# Minibinder mutations against UPF0301 protein Dole_1574

The target was the bacterial UPF0301 protein Dole_1574.

Target sequence: MELRGEFLIAMPMLTDPNFRQTVVCICEHSADGALGLIVNRIYPALTAKDIFEELKMKYVPETGPLPVYNGGPVHTGDLFVLHEPPFGWEGCRPIRPDLALTNTKDLLAAIAEGQGPRRFLILLGYAGWGPDQLEAEVLENSWLTVPVDQRVIFDTPVARRWADAMKLMNIPDPAFLSGISGSA

Starting binder: QPFEIVRIDPRVILDALRRAGLSPETVEEYRRMLSSGRASVAGAQEEEAEGIYREYLREAARASRQQ

This is the structural model for those sequences.
Amino acid sequence: MELRGEFLIAMPMLTDPNFRQTVVCICEHSADGALGLIVNRIYPALTAKDIFEELKMKYVPETGPLPVYNGGPVHTGDLFVLHEPPFGWEGCRPIRPDLALTNTKDLLAAIAEGQGPRRFLILLGYAGWGPDQLEAEVLENSWLTVPVDQRVIFDTPVARRWADAMKLMNIPDPAFLSGISGSA
Amino acid sequence: QPFEIVRIDPRVILDALRRAGLSPETVEEYRRMLSSGRASVAGAQEEEAEGIYREYLREAARASRQQ
């Protein structure tokens, strides 16, 4: 089971406050575990301006208001950028042909100066799984999986991302997931 | 060192929430969440997910050297 470049969509019965009604973009998946980023939770009132100022990084006024996402509960001080091309940044890790993960200062500095990728999310923290753990959670129906659709990440308003990700599953009645039967 | 990773003090998050006027109860909820160390839905601990994080860093460093 290889889930890099897949969404995890939290099943309606999932109640853990860190993950209920989340959409996770899986960025790494191997024998050592999985690393993902929650793409539908933002920190209220936290903006890129707060990040740039903490880092003493020059920024233009247009980039200060950019939202900062709660990427997950692990290493909540670690910054990630989930972004479209270009991919020439230090340590850039492609997830899909047109989507990558980068955690280095060169990309953040370019974003701060208004010279970053066309579309991106800035996130703090990540969701992590140990060996075999994500596979077990999928088999226990904690998550639905579907290939990433970048419209859900970049075009859909944050509050709608969970519902729109569910639509990628081509399930005729969403109540089917929560009420009457388990897997199909 | 092949590249410079971005890290911040996570207290920056709490400071922003306080400046926005969120209730002390809401700020405390975020504080508990930020300090929990949970890695996944099943309640896996941060230690169990550290392997994949180290792998990510190794692969990112390899990509940087090839540039």
């Amino acid at each position: 089971m290889e889930l890099r470049g897949e969404f995890l969509i939290a099943m309606p019965m999932l109640t853990d406050p860190n993950f209920r009604q989340t959409v996770v973009c899986i960025c790494e998946h191997s024998a050592d575990g999985a690393l993902g980023l929650i793409v539908n939770r933002i920190y209220p009132a936290l903006t890129a301006k707060d990040i740039f100022e903490e880092l003493k990084m020059k920024y233009v006024p247009e980039t200060g208001p950019l939202p900062v996402y709660n990427g997950g509960p692990v290493h909540t001080g670690d910054l990630f950028v989930l972004h479209e091309p270009p991919f020439g940044w230090e340590g850039c890790r492609p997830i899909r042909p047109d989507l990558a993960l980068t955690n280095t200062k060169d990309l953040l500095a370019a974003i701060a100066e208004g010279q970053g990728p066309r579309r991106f999310l800035i996130l703090l923290g990540y969701a992590g799984w140990g060996p075999d753990q994500l596979e077990a959670e999928v088999l226990e129906n904690s998550w639905l999986t579907v290939p990433v659709d970048q419209r859900v990440i970049f075009d859909t308003p944050v509050a709608r991302r969970w519902a729109d990700a569910m639509k990628l599953m081509n399930i005729p009645d969403p109540a089917f997931l929560s009420g009457i039967s388990g897997s199909a | 060192q092949p590249f410079e990773i971005v890290r911040i003090d996570p207290r920056v998050i709490l400071d922003a929430l306080r400046r926005a006027g969120l209730s002390p109860e809401t700020v405390e909820e975020y504080r508990r969440m930020l300090s929990s160390g949970r890695a996944s839905v099943a309640g896996a601990q941060e230690e169990e997910a550290e392997g994949i994080y180290r792998e990510y860093l190794r692969e990112a460093a390899r990509a940087s050297r090839q540039q």

All structures here were modeled, so every effect on binding is a prediction and not a measurement.

## I13K/Y56S

Mutating the starting binder with I13K/Y56S gave a large predicted loss. Binder I13, in helix 1, had rested against target Y43 and L124, while Y56, in helix 3, had lain across target E28, L35, F80, R93, L101 and N103. The variant could not be placed reliably. Adding charge to one nonpolar contact and removing a ring from another could both have hurt. The starting design remained the incumbent.

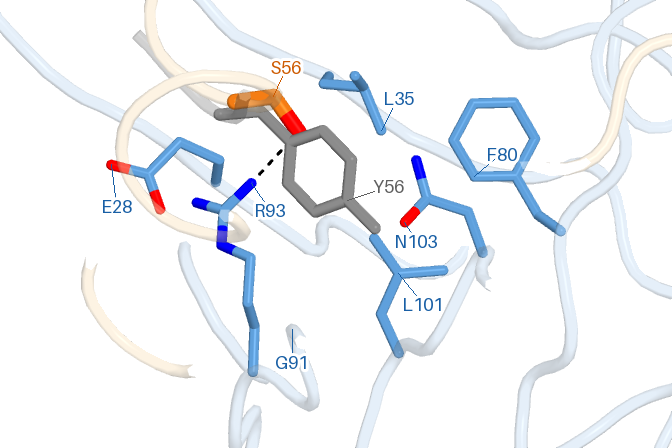
Y56S among target E28, L35, F80, R93, L101 and N103, with the old side chain gray, the new one orange and target residues blue. These views use one predicted model apiece and draw its polar contacts as dashes; the text goes by what most predictions agree on, which may be fewer bonds.

## Y56R

Y56R was expected to reduce affinity and was dropped. Arginine found no stable partner, the binder shifted, and binder E46 and I52 lost contacts with target V74, E28 and A34. A flexible cation probably suited the partly hydrophobic patch beside target R93 less well than a flat ring.

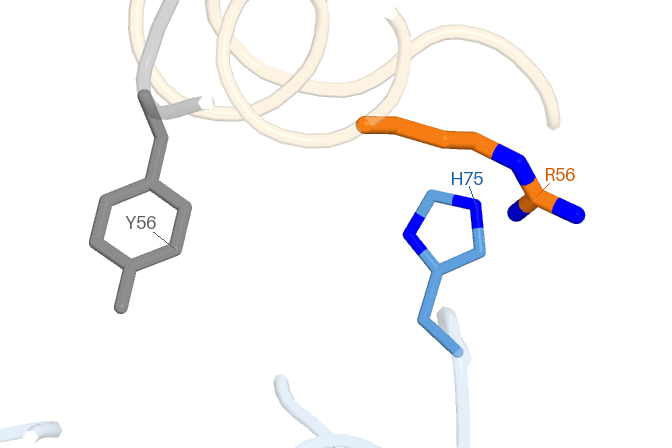
Y56R with target H75, the old binder overlaid on the new pose.

## P2Y/I5H

P2Y/I5H was predicted to be tolerated, without displacing the incumbent. In the binder's N-terminal segment, Y2 met target E90 more fully than proline had, and H5 added target D78 to the existing N103 contact. Binder F3 and E4 meanwhile let go of target E90 and K105, perhaps canceling any benefit.

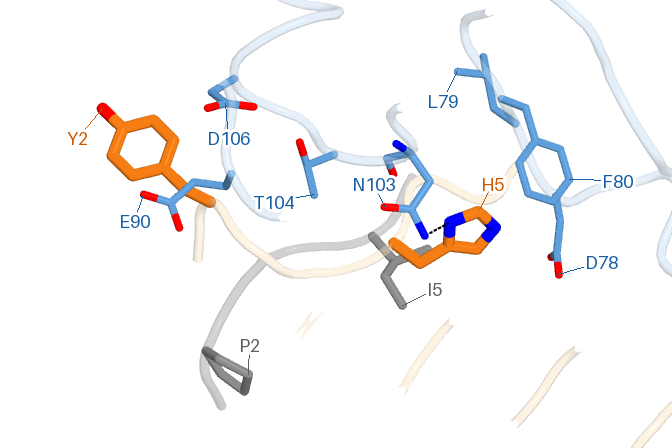
I5H and P2Y near target D78, E90 and N103.

## I8R

A large predicted loss followed I8R, which was discarded. Binder I8 had nestled among target I51, E54, L55, G77 and L124, with a backbone hydrogen bond to G77. With arginine, the model settled on no trustworthy arrangement. This mostly hydrophobic pocket probably could not house a long, charged side chain, even with E54 nearby.

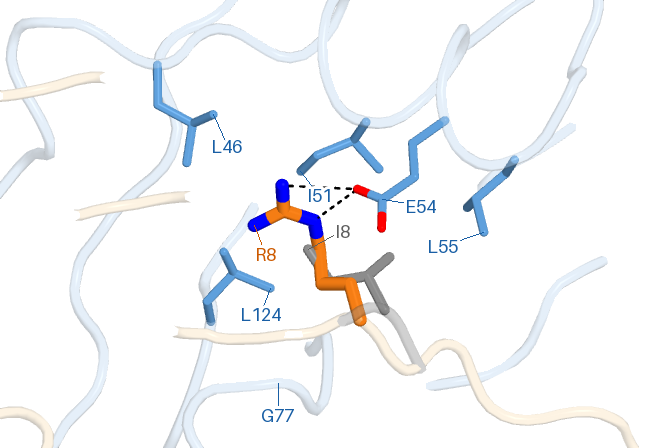
I8R among target I51, E54, L55, G77 and L124.

## L34F/V41P/A42S/E48H

L34F/V41P/A42S/E48H left predicted affinity essentially unchanged, and the incumbent stayed. Binder F34, in helix 2, touched target Y43 as well as T76. In the following loop, P41 kept valine's contacts with target L14, F19 and W143 and added E137, while S42 made side-chain hydrogen bonds to target Q133 and E137. H48 stayed peripheral, and binder Y30 lost target P44. The added contacts brought no net benefit, though individual effects may have offset each other.

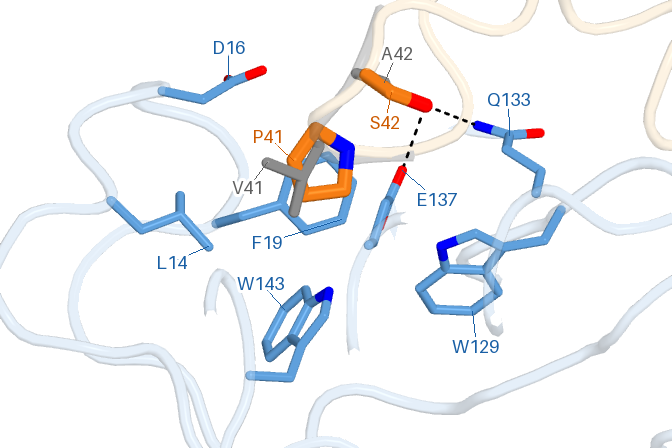
V41P and A42S near target L14, F19, Q133, E137 and W143.

## A39Y

A39Y was predicted to be neutral and was not kept. Alanine in this binder loop had sat against target G128, forming a backbone hydrogen bond. Tyrosine gave up both interactions and leaned on target P73, apparently an even trade.

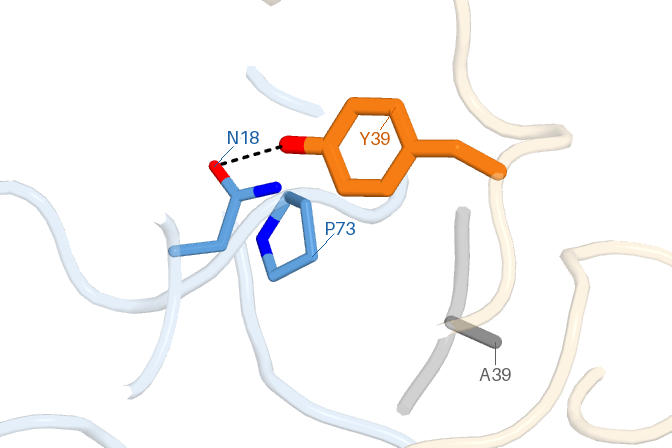
A39Y with target N18 and P73, the old binder overlaid on the new pose.

## E4D/I8L/I13S/E55M

E4D/I8L/I13S/E55M was predicted to be severely damaging and was rejected. No dependable complex emerged. Binder E4 had formed a salt bridge with target K105, and E55 a hydrogen bond with target S30. Reshaping binder I8 in its pocket or removing the bulk of I13 from target Y43 and L124 seemed likely causes, but neither was isolated.

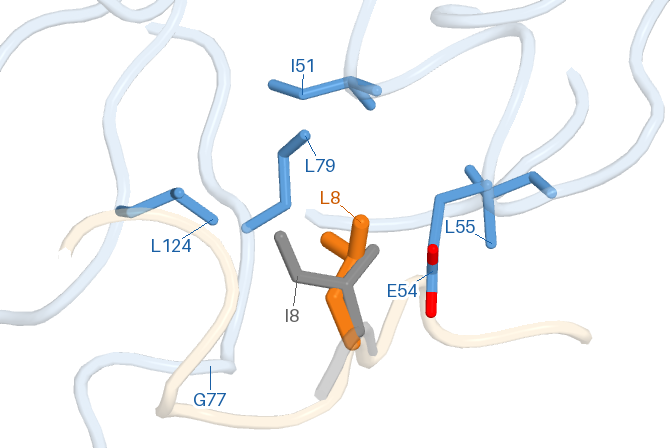
I8L among target I51, E54, L55, G77 and L124.

## E4K

The charge reversal E4K was predicted to be tolerated, and the incumbent stood. Lysine lost the salt bridge and backbone hydrogen bond to target K105 and only grazed T104. Binder F3, V6 and Y53 picked up target G91, L55 and F80, respectively. The salt bridge therefore appeared dispensable.

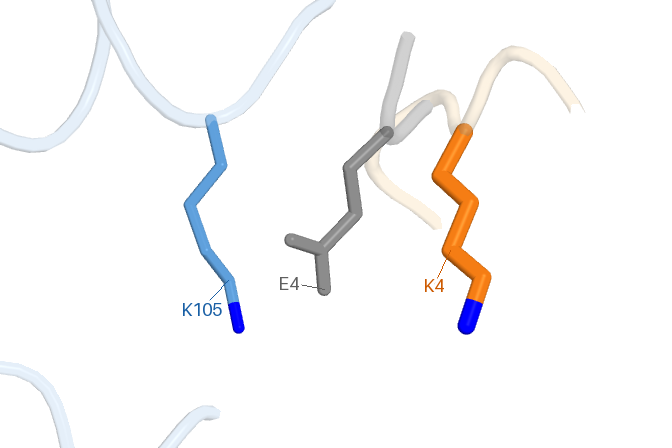
E4K beside target K105.

## E48P/E55K/E59D/Q67A

No appreciable change in affinity was expected from E48P/E55K/E59D/Q67A, which was set aside. Binder position 48 remained marginal. K55 exchanged a hydrogen bond to target S30 for contact with D32, but approached the like-charged R93. D59 formed a salt bridge with that arginine while nearing the acidic target E28, and A67 lost glutamine's hydrogen bond to the target W89 backbone. Attractions and repulsions along helix 3 may have balanced.

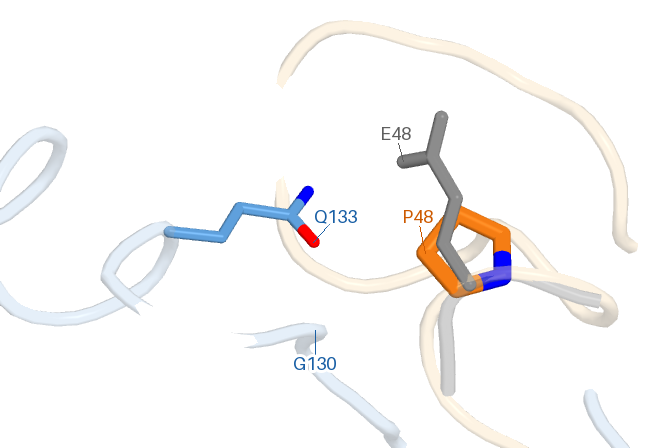
E48P near target G130 and Q133.

## E4Q/I13V/A42V/Y56S

E4Q/I13V/A42V/Y56S produced a large predicted loss and was abandoned. Binder Q4 held target K105 without a salt bridge, V13 kept target Y43 but lost L124, and V42 traded a backbone hydrogen bond to target E137 for contact with L14. S56 merely brushed target R93, and the binder shifted. Loss of the tyrosine was a plausible contributor, since Y56R alone had also been unfavorable.

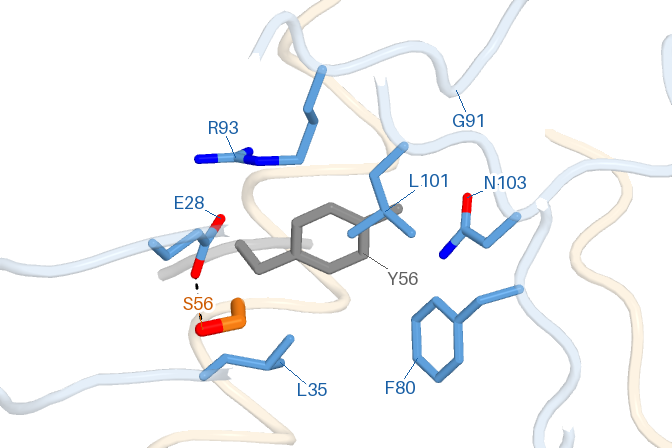
Y56S among target E28, L35, F80, R93, L101 and N103.

## V41P

On its own, V41P gave a predicted gain and became the incumbent. Proline occupied the same hydrophobic patch as valine, at target L14, F19 and W143, and binder E48 acquired a hydrogen bond to target Q133. Proline may have stiffened the loop in a suitable shape. Its companions in the earlier neutral combination had apparently masked the benefit.

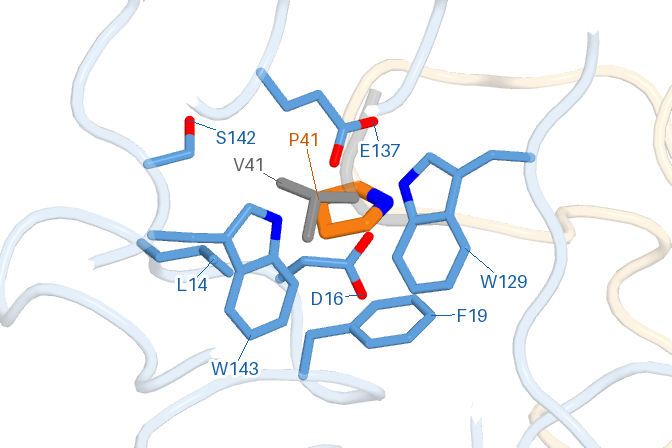
V41P against target L14, F19 and W143.

## E4N/R7K/V12L/I52Q

E4N/R7K/V12L/I52Q was expected to reduce affinity relative to the V41P incumbent and was not adopted. Binder N4 preserved the backbone bond to target K105, K7 preserved the salt bridge to target D78, and L12 reached target D50 and I51 as well as E54. Q52 gained a hydrogen bond to target S30 but lost L35, while binder E55 lost S30 and Y56 lost target F80. A polar residue replacing I52 may have been the main cost.

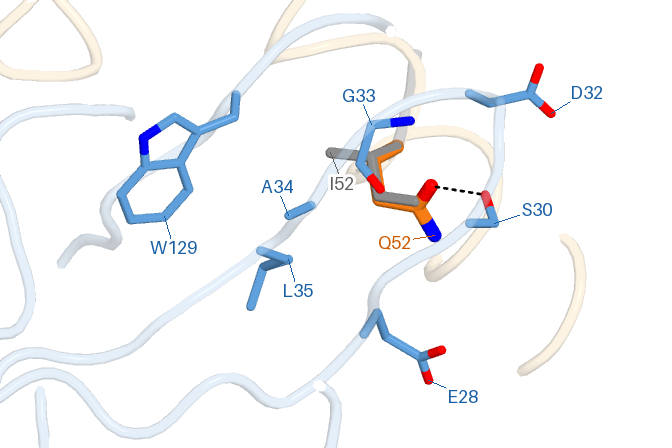
I52Q near target E28, S30, G33, A34 and L35.

## I13L/L17I/A39P/E59D

With I13L/L17I/A39P/E59D, the predicted loss was large, so the incumbent held. Binder L13 swapped target L124 for L46, and I17 withdrew from target P44. P39, which has no backbone NH, lost the hydrogen bond to target G128, though A39Y had given that up without predicted cost. D59 again paired with target R93, as in an earlier neutral variant. Suspicion thus fell on the altered fit of helix 1 or on proline's backbone constraint.

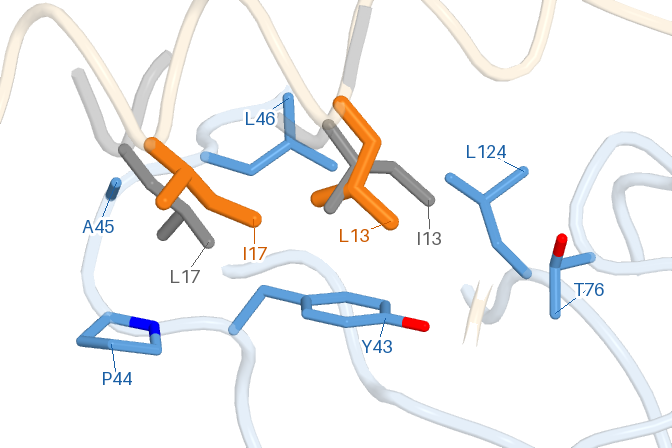
I13L and L17I near target Y43, P44, A45, L46 and L124.

## P10A/A16I/L34F/S64W

P10A/A16I/L34F/S64W was predicted to be advantageous and became the incumbent. Binder A10 loosened its contact with target G77, but I16 extended from target L46 to D50, F34 again added target Y43, and W64 lay against target W89 and E90, where serine had hardly reached. Binder M33 also gained target N70 and P73. Broader coverage by nonpolar side chains probably outweighed the lost salt bridge between binder R19 and target D50, although no single mutation could be credited.

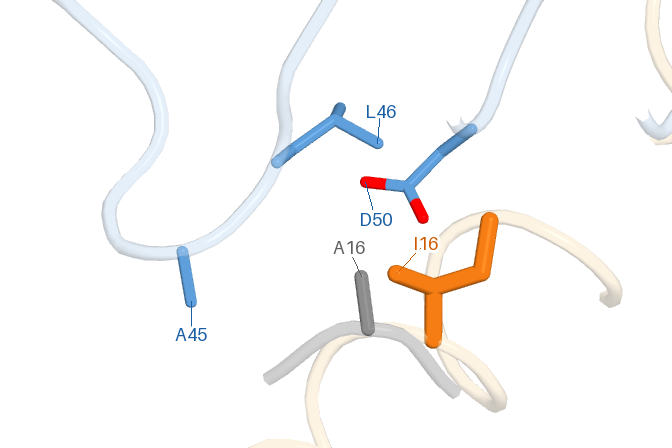
A16I beside target A45, L46 and D50.

## A42S/E48Q/G51V/A63L

A42S/E48Q/G51V/A63L was expected to enhance affinity, and all four mutations were carried forward. Binder S42 supplemented the backbone bond to target E137 with a side-chain hydrogen bond. Q48 exchanged a hydrogen bond to target Q133 for contact with G130, V51 reached target D32, and L63 remained at the fringe near target C92. Losing a negative charge near this acidic surface, or replacing a helical glycine, may have helped. A42S had also appeared in a neutral combination, so its share was uncertain.

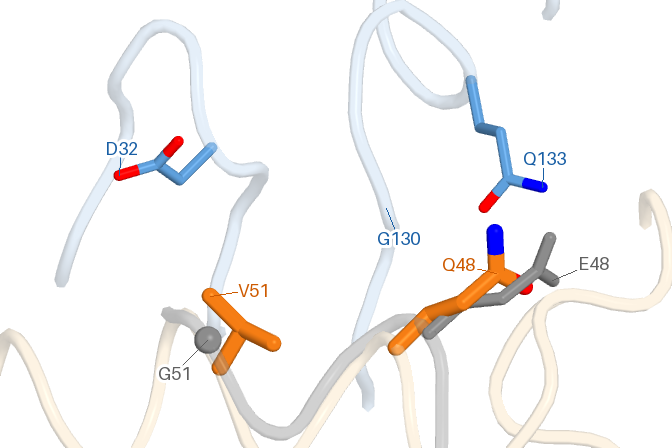
E48Q and G51V near target D32, G130 and Q133.

## Q45T/E46V

Q45T/E46V brought a predicted gain and replaced the incumbent. Binder position 45 had no lasting target contact before or after. At the start of helix 3, V46 still touched target H75 but lost glutamate's hydrogen bond to it and the contact with V74. Elsewhere, binder Q48 and Y53 formed hydrogen bonds to target Q133 and N103, while V51 left target D32. The mutated residues' own contacts did not explain the improvement.

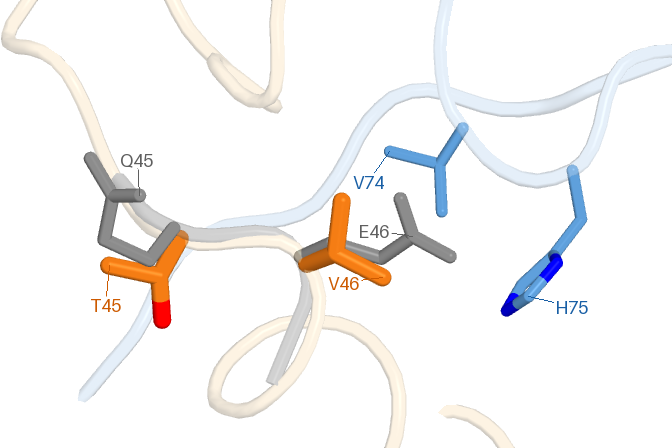
E46V and Q45T near target V74 and H75.

## The resulting design

The best design carried P10A/A16I/L34F/V41P/A42S/Q45T/E46V/E48Q/G51V/A63L/S64W. It showed a large predicted gain over the start, with a confidently modeled interface.

Final binder: QPFEIVRIDARVILDILRRAGLSPETVEEYRRMFSSGRASPSGATVEQAEVIYREYLREAARLWRQQ

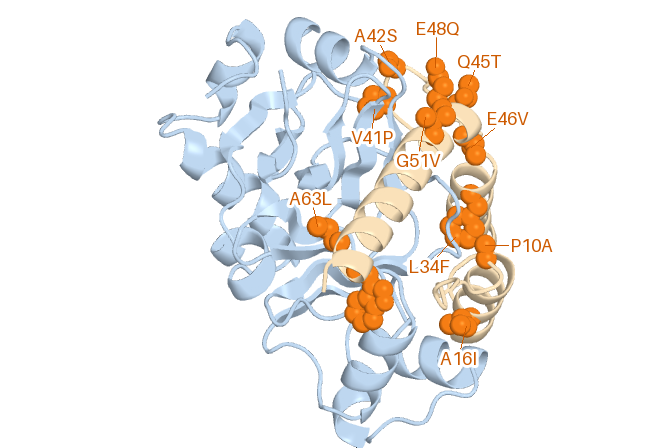
The whole final complex, with the target pale blue, the binder pale orange and side chains that differ from the start as orange spheres.

## What the target wanted from a binder

The predictions favored hydrophobic anchors spread across the target. The clearest were binder I8, in the pocket around target L55 and L124, and Y56, over target R93, L101 and N103. Arginine at either position was predicted to be damaging. Isoleucine also appeared preferable at binder position 13, against target Y43 and L124, and at 52, against target A34 and L35, although these were only mutated in combinations.

Proline at binder position 41, facing target L14, F19 and W143, was the only isolated predicted gain. Larger nonpolar residues at 16, 34 and 64 were favored as part of one group, and a small hydrogen-bonding serine at 42, beside target E137, as part of another. Backbone hydrogen bonds from binder E4, V6 and I8 held the N-terminal segment in the final model, with R7 paired to target D78.

The models were more permissive at binder positions 2, 4 and 5, and accepted tyrosine at 39. Extra polar contacts did not reliably improve predicted affinity. Overall, the predictions favored extending nonpolar contact around the existing anchors, and disfavored charging, shrinking or reshaping the anchors themselves.